# Editing a minibinder against a Hymenobacter T9SS sorting domain

## The starting design

The target was a T9SS type A sorting domain-containing protein from Hymenobacter, and the binder was a 73-residue miniprotein.

Target sequence: MNTPHGDASFDAPTPELATSGDAIFPDIFPYPPAVEAQASSPFRLDQNYPNPFEGETTVPFVLNTAADVRLDLLDLSGRKVAGVVRKDRAAGAQSIKLNLRGLGLPAGDYLYQLQVTCQHGVFQQRLRMTAE

Starting binder: GEYYLTKAEFYKEKNSPNAYLIVYLKSKDGELIRIDYKGNKAIKIMKIILEKYPDFDIFYLSDGRIILIPEEQ

Computed backbone of the complex, before any changes:
């Protein structure tokens, strides 16, 4: 017995899930910015706490304007190992909880990179964290 | 009893129906349940989870896994 939709219809509201061979989730690599501003950053990325940490840590940041944000976790070679996107974030203090144990990522040193896309362009900053 | 979602892990091969979904549930009494789905069922249930839990963070891992964890902010 099939569900009511039972066929290749992928009525996922967001993101779209497809069974016809397309990727279920969008490519989260950065889209090339048309223009990248070199002016003062419209956000402040702060040091994660606790650091060092076991299992979980919090990445705090402050947006000076409304923006989409993407937090990438990189190994020390600069290769992306995980990422999360939050769209339509209001200005103000915000944070993202990283649960490395929940993500199945090993202990070690990582870089975390916040990319902020706003009306003024695309901006990014990275800092280092230590998972024990 | 009533159960709530605490984590989901999803993987789908590109251009293939091969997929798995692992759902982690917890009851109010602290009972932990893991449910595994495969194939088309994993895909269909993942669509439902994404619609039902818009407040979960969606982590995209480089090995192709997608992990949903509560935002808890």
């Amino acid at each position: 017995m099939n569900t009511p939709h039972g066929d290749a219809s992928f009525d996922a509201p967001t993101p779209e899930l497809a069974t016809s061979g397309d990727a279920i989730f969008p490519d989260i690599f950065p889209y090339p910015p048309a223009v990248e501003a070199q002016a003062s950053s419209p956000f402040r990325l702060d040091q994660n706490y606790p650091n060092p940490f076991e299992g979980e840590t919090t990445v705090p940041f402050v947006l000076n304007t409304a923006a989409d944000v993407r937090l990438d976790l990189l190994d020390l070679s600069g290769r992306k190992v995980a990422g999360v996107v939050r769209k339509d974030r209001a200005a103000g203090a915000q944070s993202i909880k990283l649960n490395l144990r929940g993500l199945g990522l090993p202990a070690g040193d990582y870089l975390y990179q916040l990319q902020v896309t706003c009306q003024h362009g695309v901006f990014q900053q990275r800092l280092r964290m230590t998972a024990e | 009893g009533e159960y709530y979602l605490t984590k989901a892990e999803f993987y789908k091969e590109k251009n293939s129906p091969n997929a798995y979904l692992i759902v982690y549930l917890k009851s109010k009494d602290g009972e932990l349940i893991r449910i595994d789905y495969k194939g088309n069922k994993a895909i269909k249930i993942m669509k439902i989870i994404l619609e039902k839990y818009p407040d979960f963070d969606i982590f995209y891992l480089s090995d192709g896994r997608i992990i949903l964890i509560p935002e808890e902010q």

All structures, and all gains, losses and neutral effects described here, were computed rather than measured.

The binder's fourth strand lay alongside a target strand, with backbone hydrogen bonds from binder Tyr60 and Ser62 to target Gly83 and Val81. Binder Phe59, Leu61, Ile67 and Ile69 gathered around Leu103 in a target helix, while binder Lys7 and Arg65 hydrogen-bonded to the backbone of target Gly102 and Leu103, respectively.

Binder Phe10, Met46, Leu50, Tyr60 and Ile66 met target Phe25. Salt bridges joined binder Asp57 to target Arg86, binder Glu71 to target Arg86 and Arg89, and binder Glu72 to target Lys97. Each mutant was made from the best design so far and compared with it.

## Mutant 1: I67V

With I67V, the binder was predicted to bind less tightly. Ile67, on its fifth strand, had rested against target Leu103. Valine is one carbon shorter and may have covered that leucine less well, but the mutant could not be placed reliably on the target.

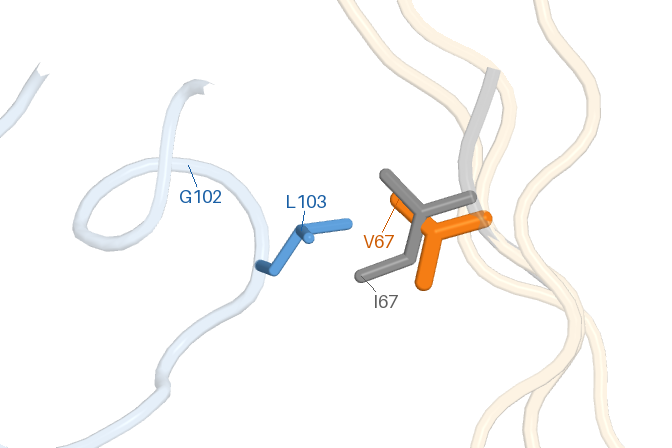
I67V beside target Gly102 and Leu103, with the old side chain gray, the new one orange and target residues blue. These views use one predicted model apiece and draw its polar contacts as dashes; the description keeps to bonds found in a majority of the models.

## Mutant 2: R65L

Variant R65L was predicted to lower affinity sharply. Arg65, also on the fifth strand, had donated a hydrogen bond to the backbone of target Leu103. Leucine's side chain cannot do this, which may have contributed, although no dependable complex emerged to confirm it.

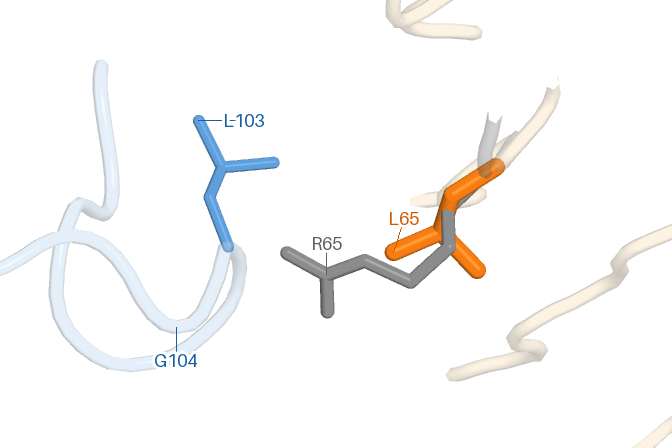
R65L laid onto the earlier design's pose, near target Leu103 and Gly104.

## Mutant 3: K14R

K14R was probably indistinguishable in computed affinity from the best design so far. The binder's loop lysine had no consistent partner, whereas arginine reached target Thr19. The binder also moved, losing the salt bridge from its Glu71 to target Arg89, so the new contact came without a net benefit.

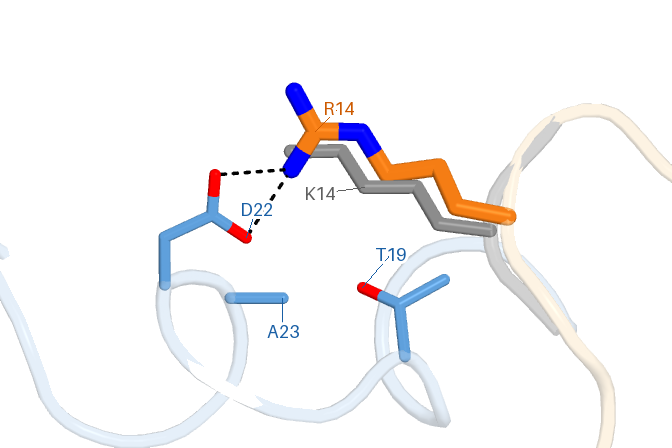
K14R near target Thr19, Asp22 and Ala23, with the old binder laid onto the new pose.

## Mutant 4: I66Y

The I66Y substitution was neutral for predicted affinity. On the fifth strand, the larger tyrosine kept isoleucine's contact with target Phe25 and added Ile28. As the binder resettled, its Tyr60 left target Phe25 and pressed against Gly83, suggesting that packing had mostly been redistributed.

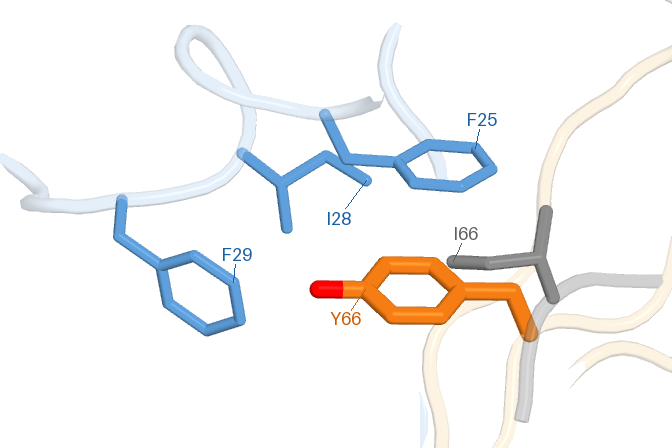
I66Y with target Phe25, Ile28 and Phe29.

## Mutant 5: K12R

With K12R, the binder was expected to bind about as tightly. Lys12, on the first strand, had only grazed target Asp22. In a shifted complex, arginine lay against target Phe25. Its flat, charged tip suits aromatic rings, but the pairing brought no evident advantage.

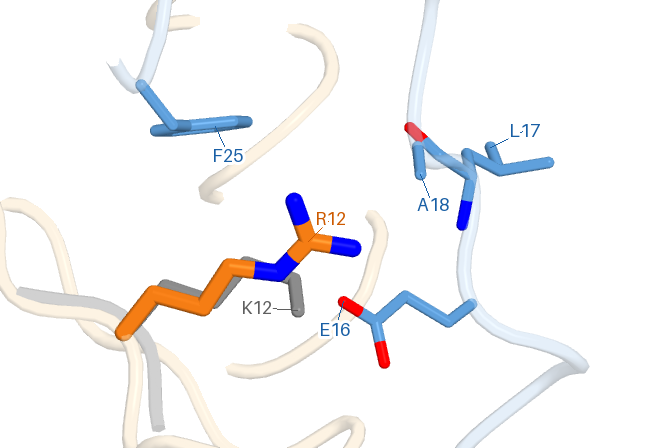
K12R near target Glu16, Leu17, Ala18 and Phe25, with the old binder laid onto the new pose.

## Mutant 6: K47E

Variant K47E preserved predicted affinity. Both residues at this helix position touched target Leu17, despite some movement of the binder. The contact probably relied on the hydrocarbon stem that lysine and glutamate share, leaving the charge free to reverse.

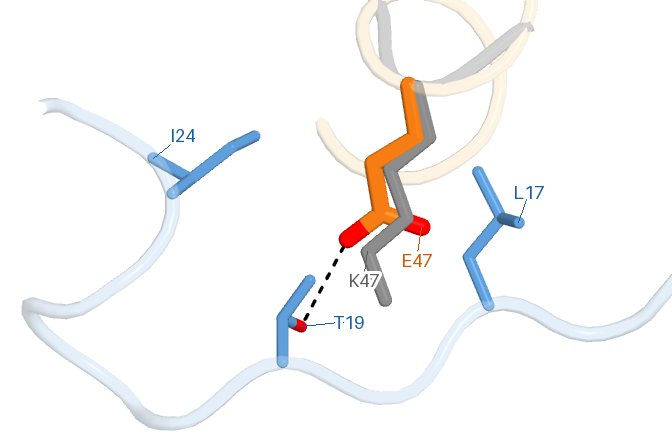
K47E near target Leu17, Thr19 and Ile24, with the old binder laid onto the new pose.

## Mutant 7: N15D

N15D was probably far looser than the best design so far, according to the prediction. Asn15, in a binder loop, had brushed target Asp22. A second aspartate might have repelled it, but with no trustworthy placement for the mutant, this remained conjecture.

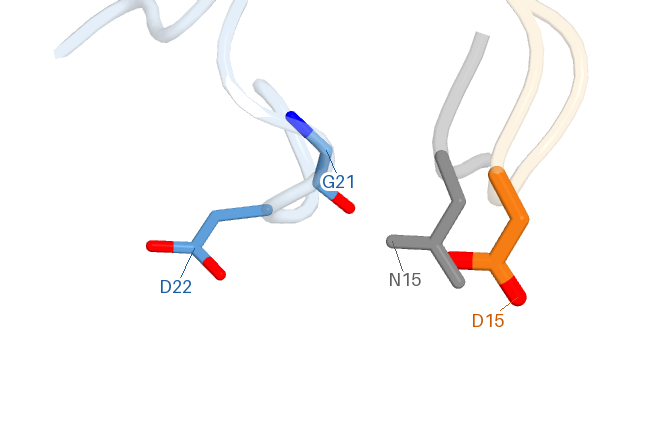
N15D laid onto the earlier design's pose, near target Gly21 and Asp22.

## Mutant 8: K7Y

The K7Y substitution greatly reduced predicted affinity. Lys7, on the first strand, had lain against target Gly102 and hydrogen-bonded to its backbone. A rigid, neutral ring may be a poor replacement for a flexible amine-tipped chain here, though the mutant's binding arrangement was unresolved.

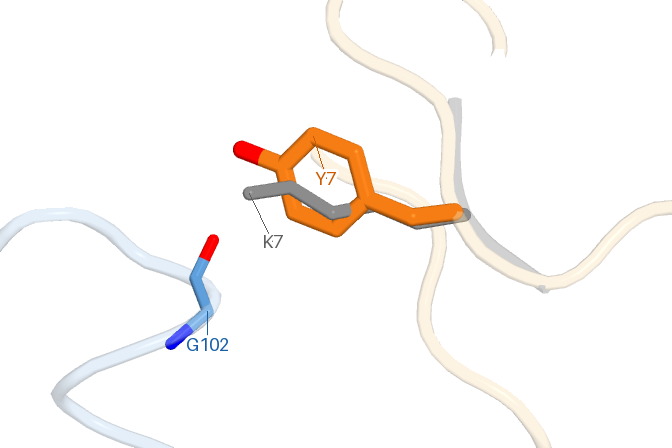
K7Y laid onto the earlier design's pose, near target Gly102.

## Mutant 9: K44T

With K44T, the modelled binder held the target about as tightly. Its position shifted, but neither lysine nor threonine at this helix site made a lasting target contact, so there was apparently little to gain or lose.

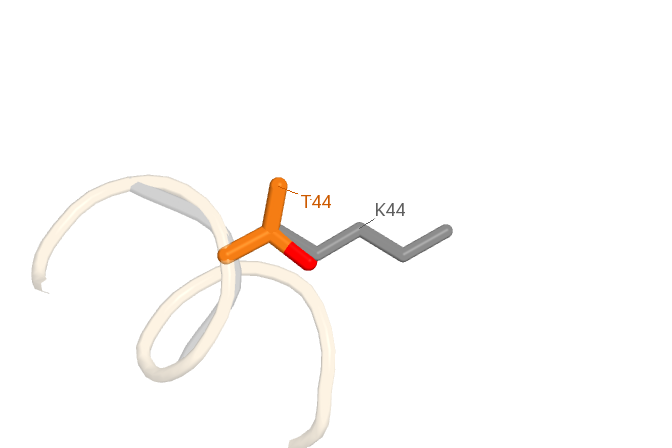
K44T with the old binder laid onto the new pose and no target residue close enough to draw.

## Mutant 10: I69L

Variant I69L enhanced predicted affinity and became the best design so far. Ile69, on the fifth strand, had touched only target Leu103, whereas leucine also reached Asn99 and Gly102. Branching farther from the backbone probably fitted this surface better. The gain came even though the repositioned binder lost Tyr60's contact with target Ile28 and Glu71's salt bridges to target Arg86 and Arg89.

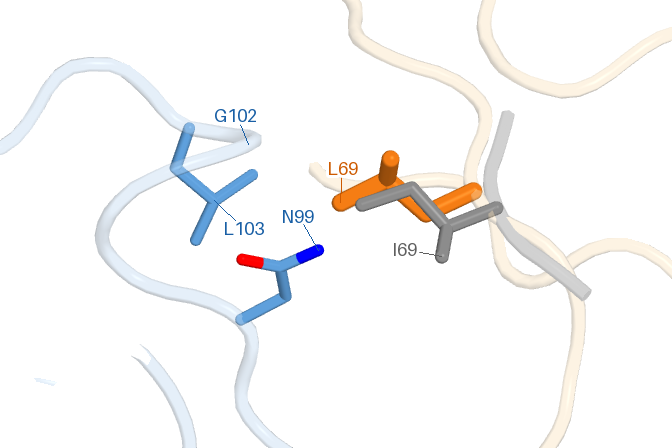
I69L with target Asn99, Gly102 and Leu103.

## Mutant 11: F59W

F59W, added to I69L, was computed to be tighter than the best design so far and was kept. Phe59, on the fourth strand, had sat against target Val84, Leu98 and Leu103. With some adjustment of the complex, tryptophan retained these and added Gly83 and Ile96. Its larger ring system probably filled the hydrophobic patch more completely.

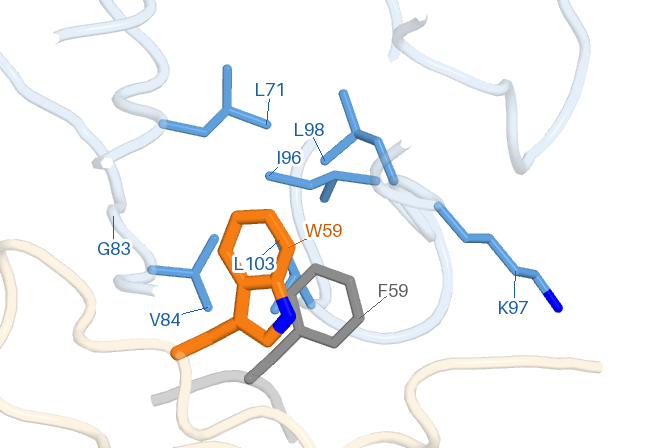
F59W among target Leu71, Gly83, Val84, Ile96, Lys97, Leu98 and Leu103.

## Mutant 12: K7T

The K7T substitution greatly reduced predicted affinity. Lysine's hydrogen bond to the backbone of target Gly102 disappeared, the binder moved, and threonine found no steady partner. Together with K7Y, this suggested that a hydroxyl group, whether on a short or a bulky residue, could not replace lysine's reach and charge.

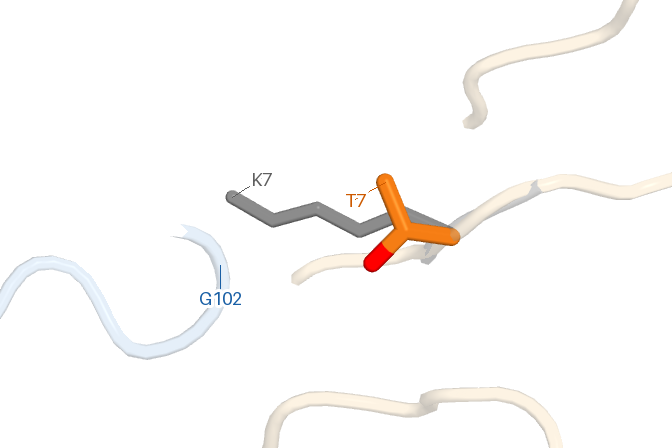
K7T near target Gly102.

## Mutant 13: M46I

With M46I, the binder was predicted to bind about as tightly. Met46, in the helix, no longer met target Phe25 as it had at the start. Isoleucine also stayed clear of the target in the shifted complex, consistent with a neutral exchange of hydrophobic residues.

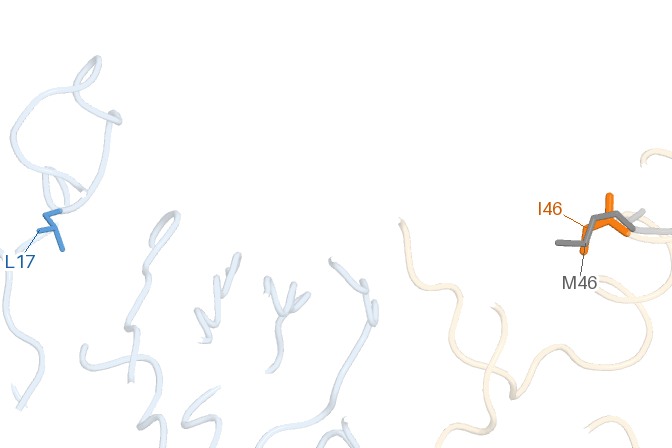
M46I near target Leu17.

## Mutant 14: R65S

Variant R65S lowered predicted affinity sharply. Arg65 by now only skimmed target Leu103, and serine made no consistent contact. The binder shifted: its Leu69 lost target Gly102, while its Leu61 regained Leu103 and its Glu71 recovered the salt bridges to Arg86 and Arg89. As with R65L, losing a long, positive side chain may have mattered, but so faint a contact did not fully explain the drop.

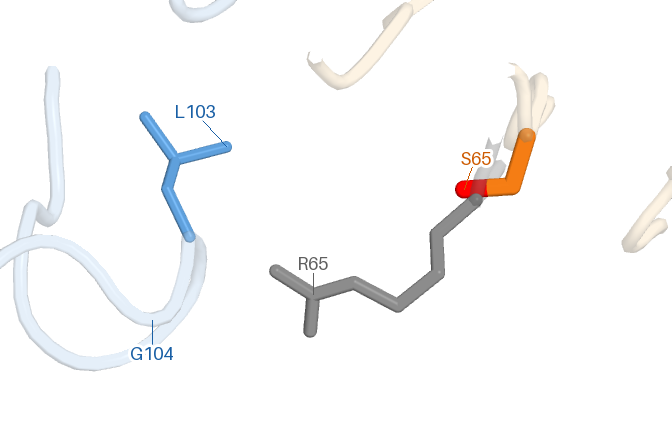
R65S near target Leu103 and Gly104.

## Mutant 15: I58V

I58V was computed to be tighter than the best design so far and was carried forward with I69L and F59W. On the fourth strand, isoleucine and valine alike made only glancing contact with target Gly83 and Val84. The binder shifted, but the contacts did not explain the gain.

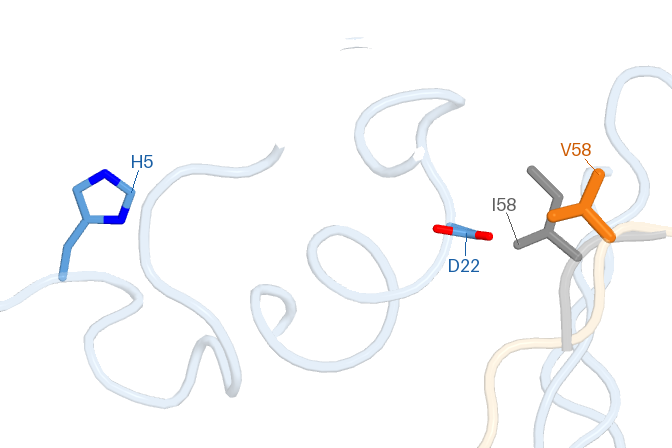
I58V with target His5 and Asp22.

## Mutant 16: I43V

The I43V substitution was neutral for predicted affinity. Ile43, in the helix, had no stable target partner. After the binder moved, valine just reached target Leu17, probably too lightly to matter.

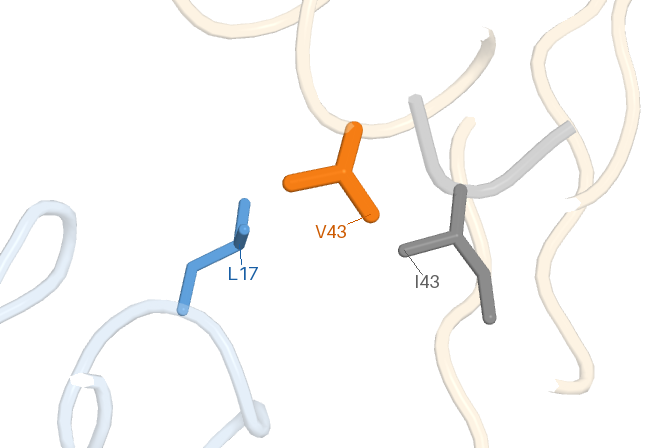
I43V near target Leu17.

## Mutant 17: I67V

With I67V, now in the background of I69L, F59W and I58V, the binder was expected to bind about as tightly. Valine kept isoleucine's contact with target Leu103, and in the adjusted complex binder Arg65 regained its hydrogen bond to that residue's backbone. The same edit had been unfavorable in the starting design. Fuller packing nearby may have made the missing carbon dispensable, though no single earlier edit could be credited.

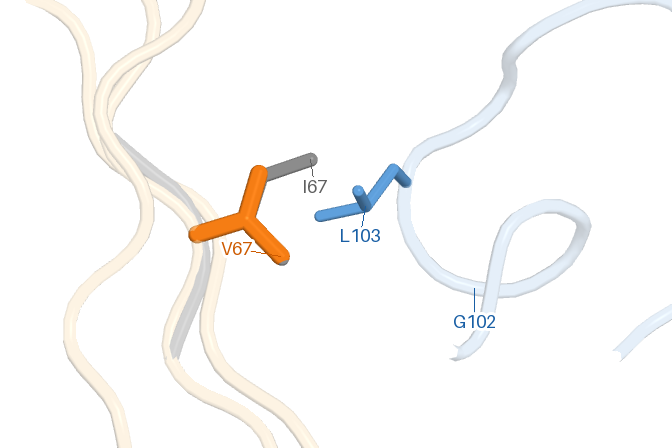
I67V beside target Gly102 and Leu103.

## Mutant 18: L50I

Variant L50I preserved predicted affinity. Leu50, in the helix, had already lost its starting contact with target Phe25. Isoleucine formed no lasting contact either as the binder shifted, so the change in branching apparently mattered little.

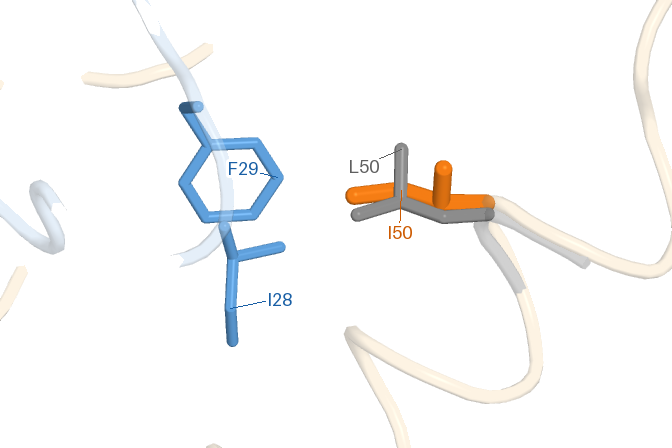
L50I near target Ile28 and Phe29, with the old binder laid onto the new pose.

## The final design

The best design overall carried I58V, F59W and I69L. It was predicted to bind far more tightly than the start, with a confidently modelled interface.

Final binder: GEYYLTKAEFYKEKNSPNAYLIVYLKSKDGELIRIDYKGNKAIKIMKIILEKYPDFDVWYLSDGRIILLPEEQ

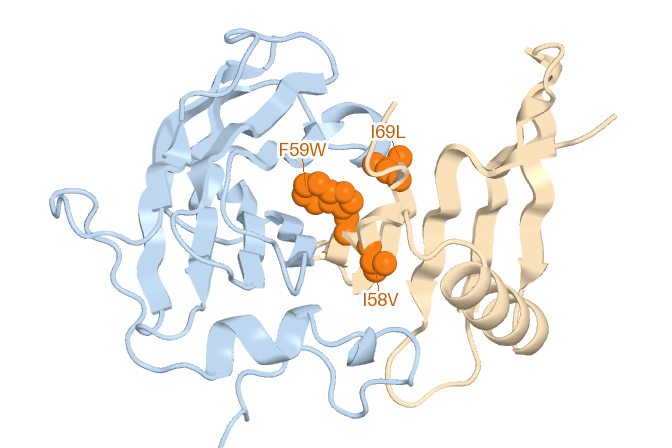
The whole final complex, with the target pale blue, the binder pale orange and the side chains changed by I58V, F59W and I69L as orange spheres.

## What this target wants from a binder

The predictions favored strand pairing supported by hydrophobic packing. Binder Tyr60 and Ser62 kept their backbone bonds to target Gly83 and Val81, with Leu61 against target Ala82. Binder position 59 favored a large aromatic, tryptophan, spanning target Gly83, Val84, Ile96, Leu98 and Leu103. Position 69 favored leucine against target Asn99, Gly102 and Leu103. Position 67 suited a branched hydrophobic residue, with isoleucine the safer choice across backgrounds, and position 58 preferred valine for unclear reasons. Binder Asp57 retained its salt bridge to target Arg86, though it was never varied.

The predictions also favored keeping long, positive side chains at binder Lys7 and Arg65, near the backbone of target Gly102 and Leu103. They argued against tyrosine or threonine at 7, leucine or serine at 65, and aspartate at 15. Edits to the binder's helix, and new contacts with target Thr19, Phe25 or Ile28, brought no computed advantage. The predicted gains came from the strands facing the target's surface around Val84 and Leu103.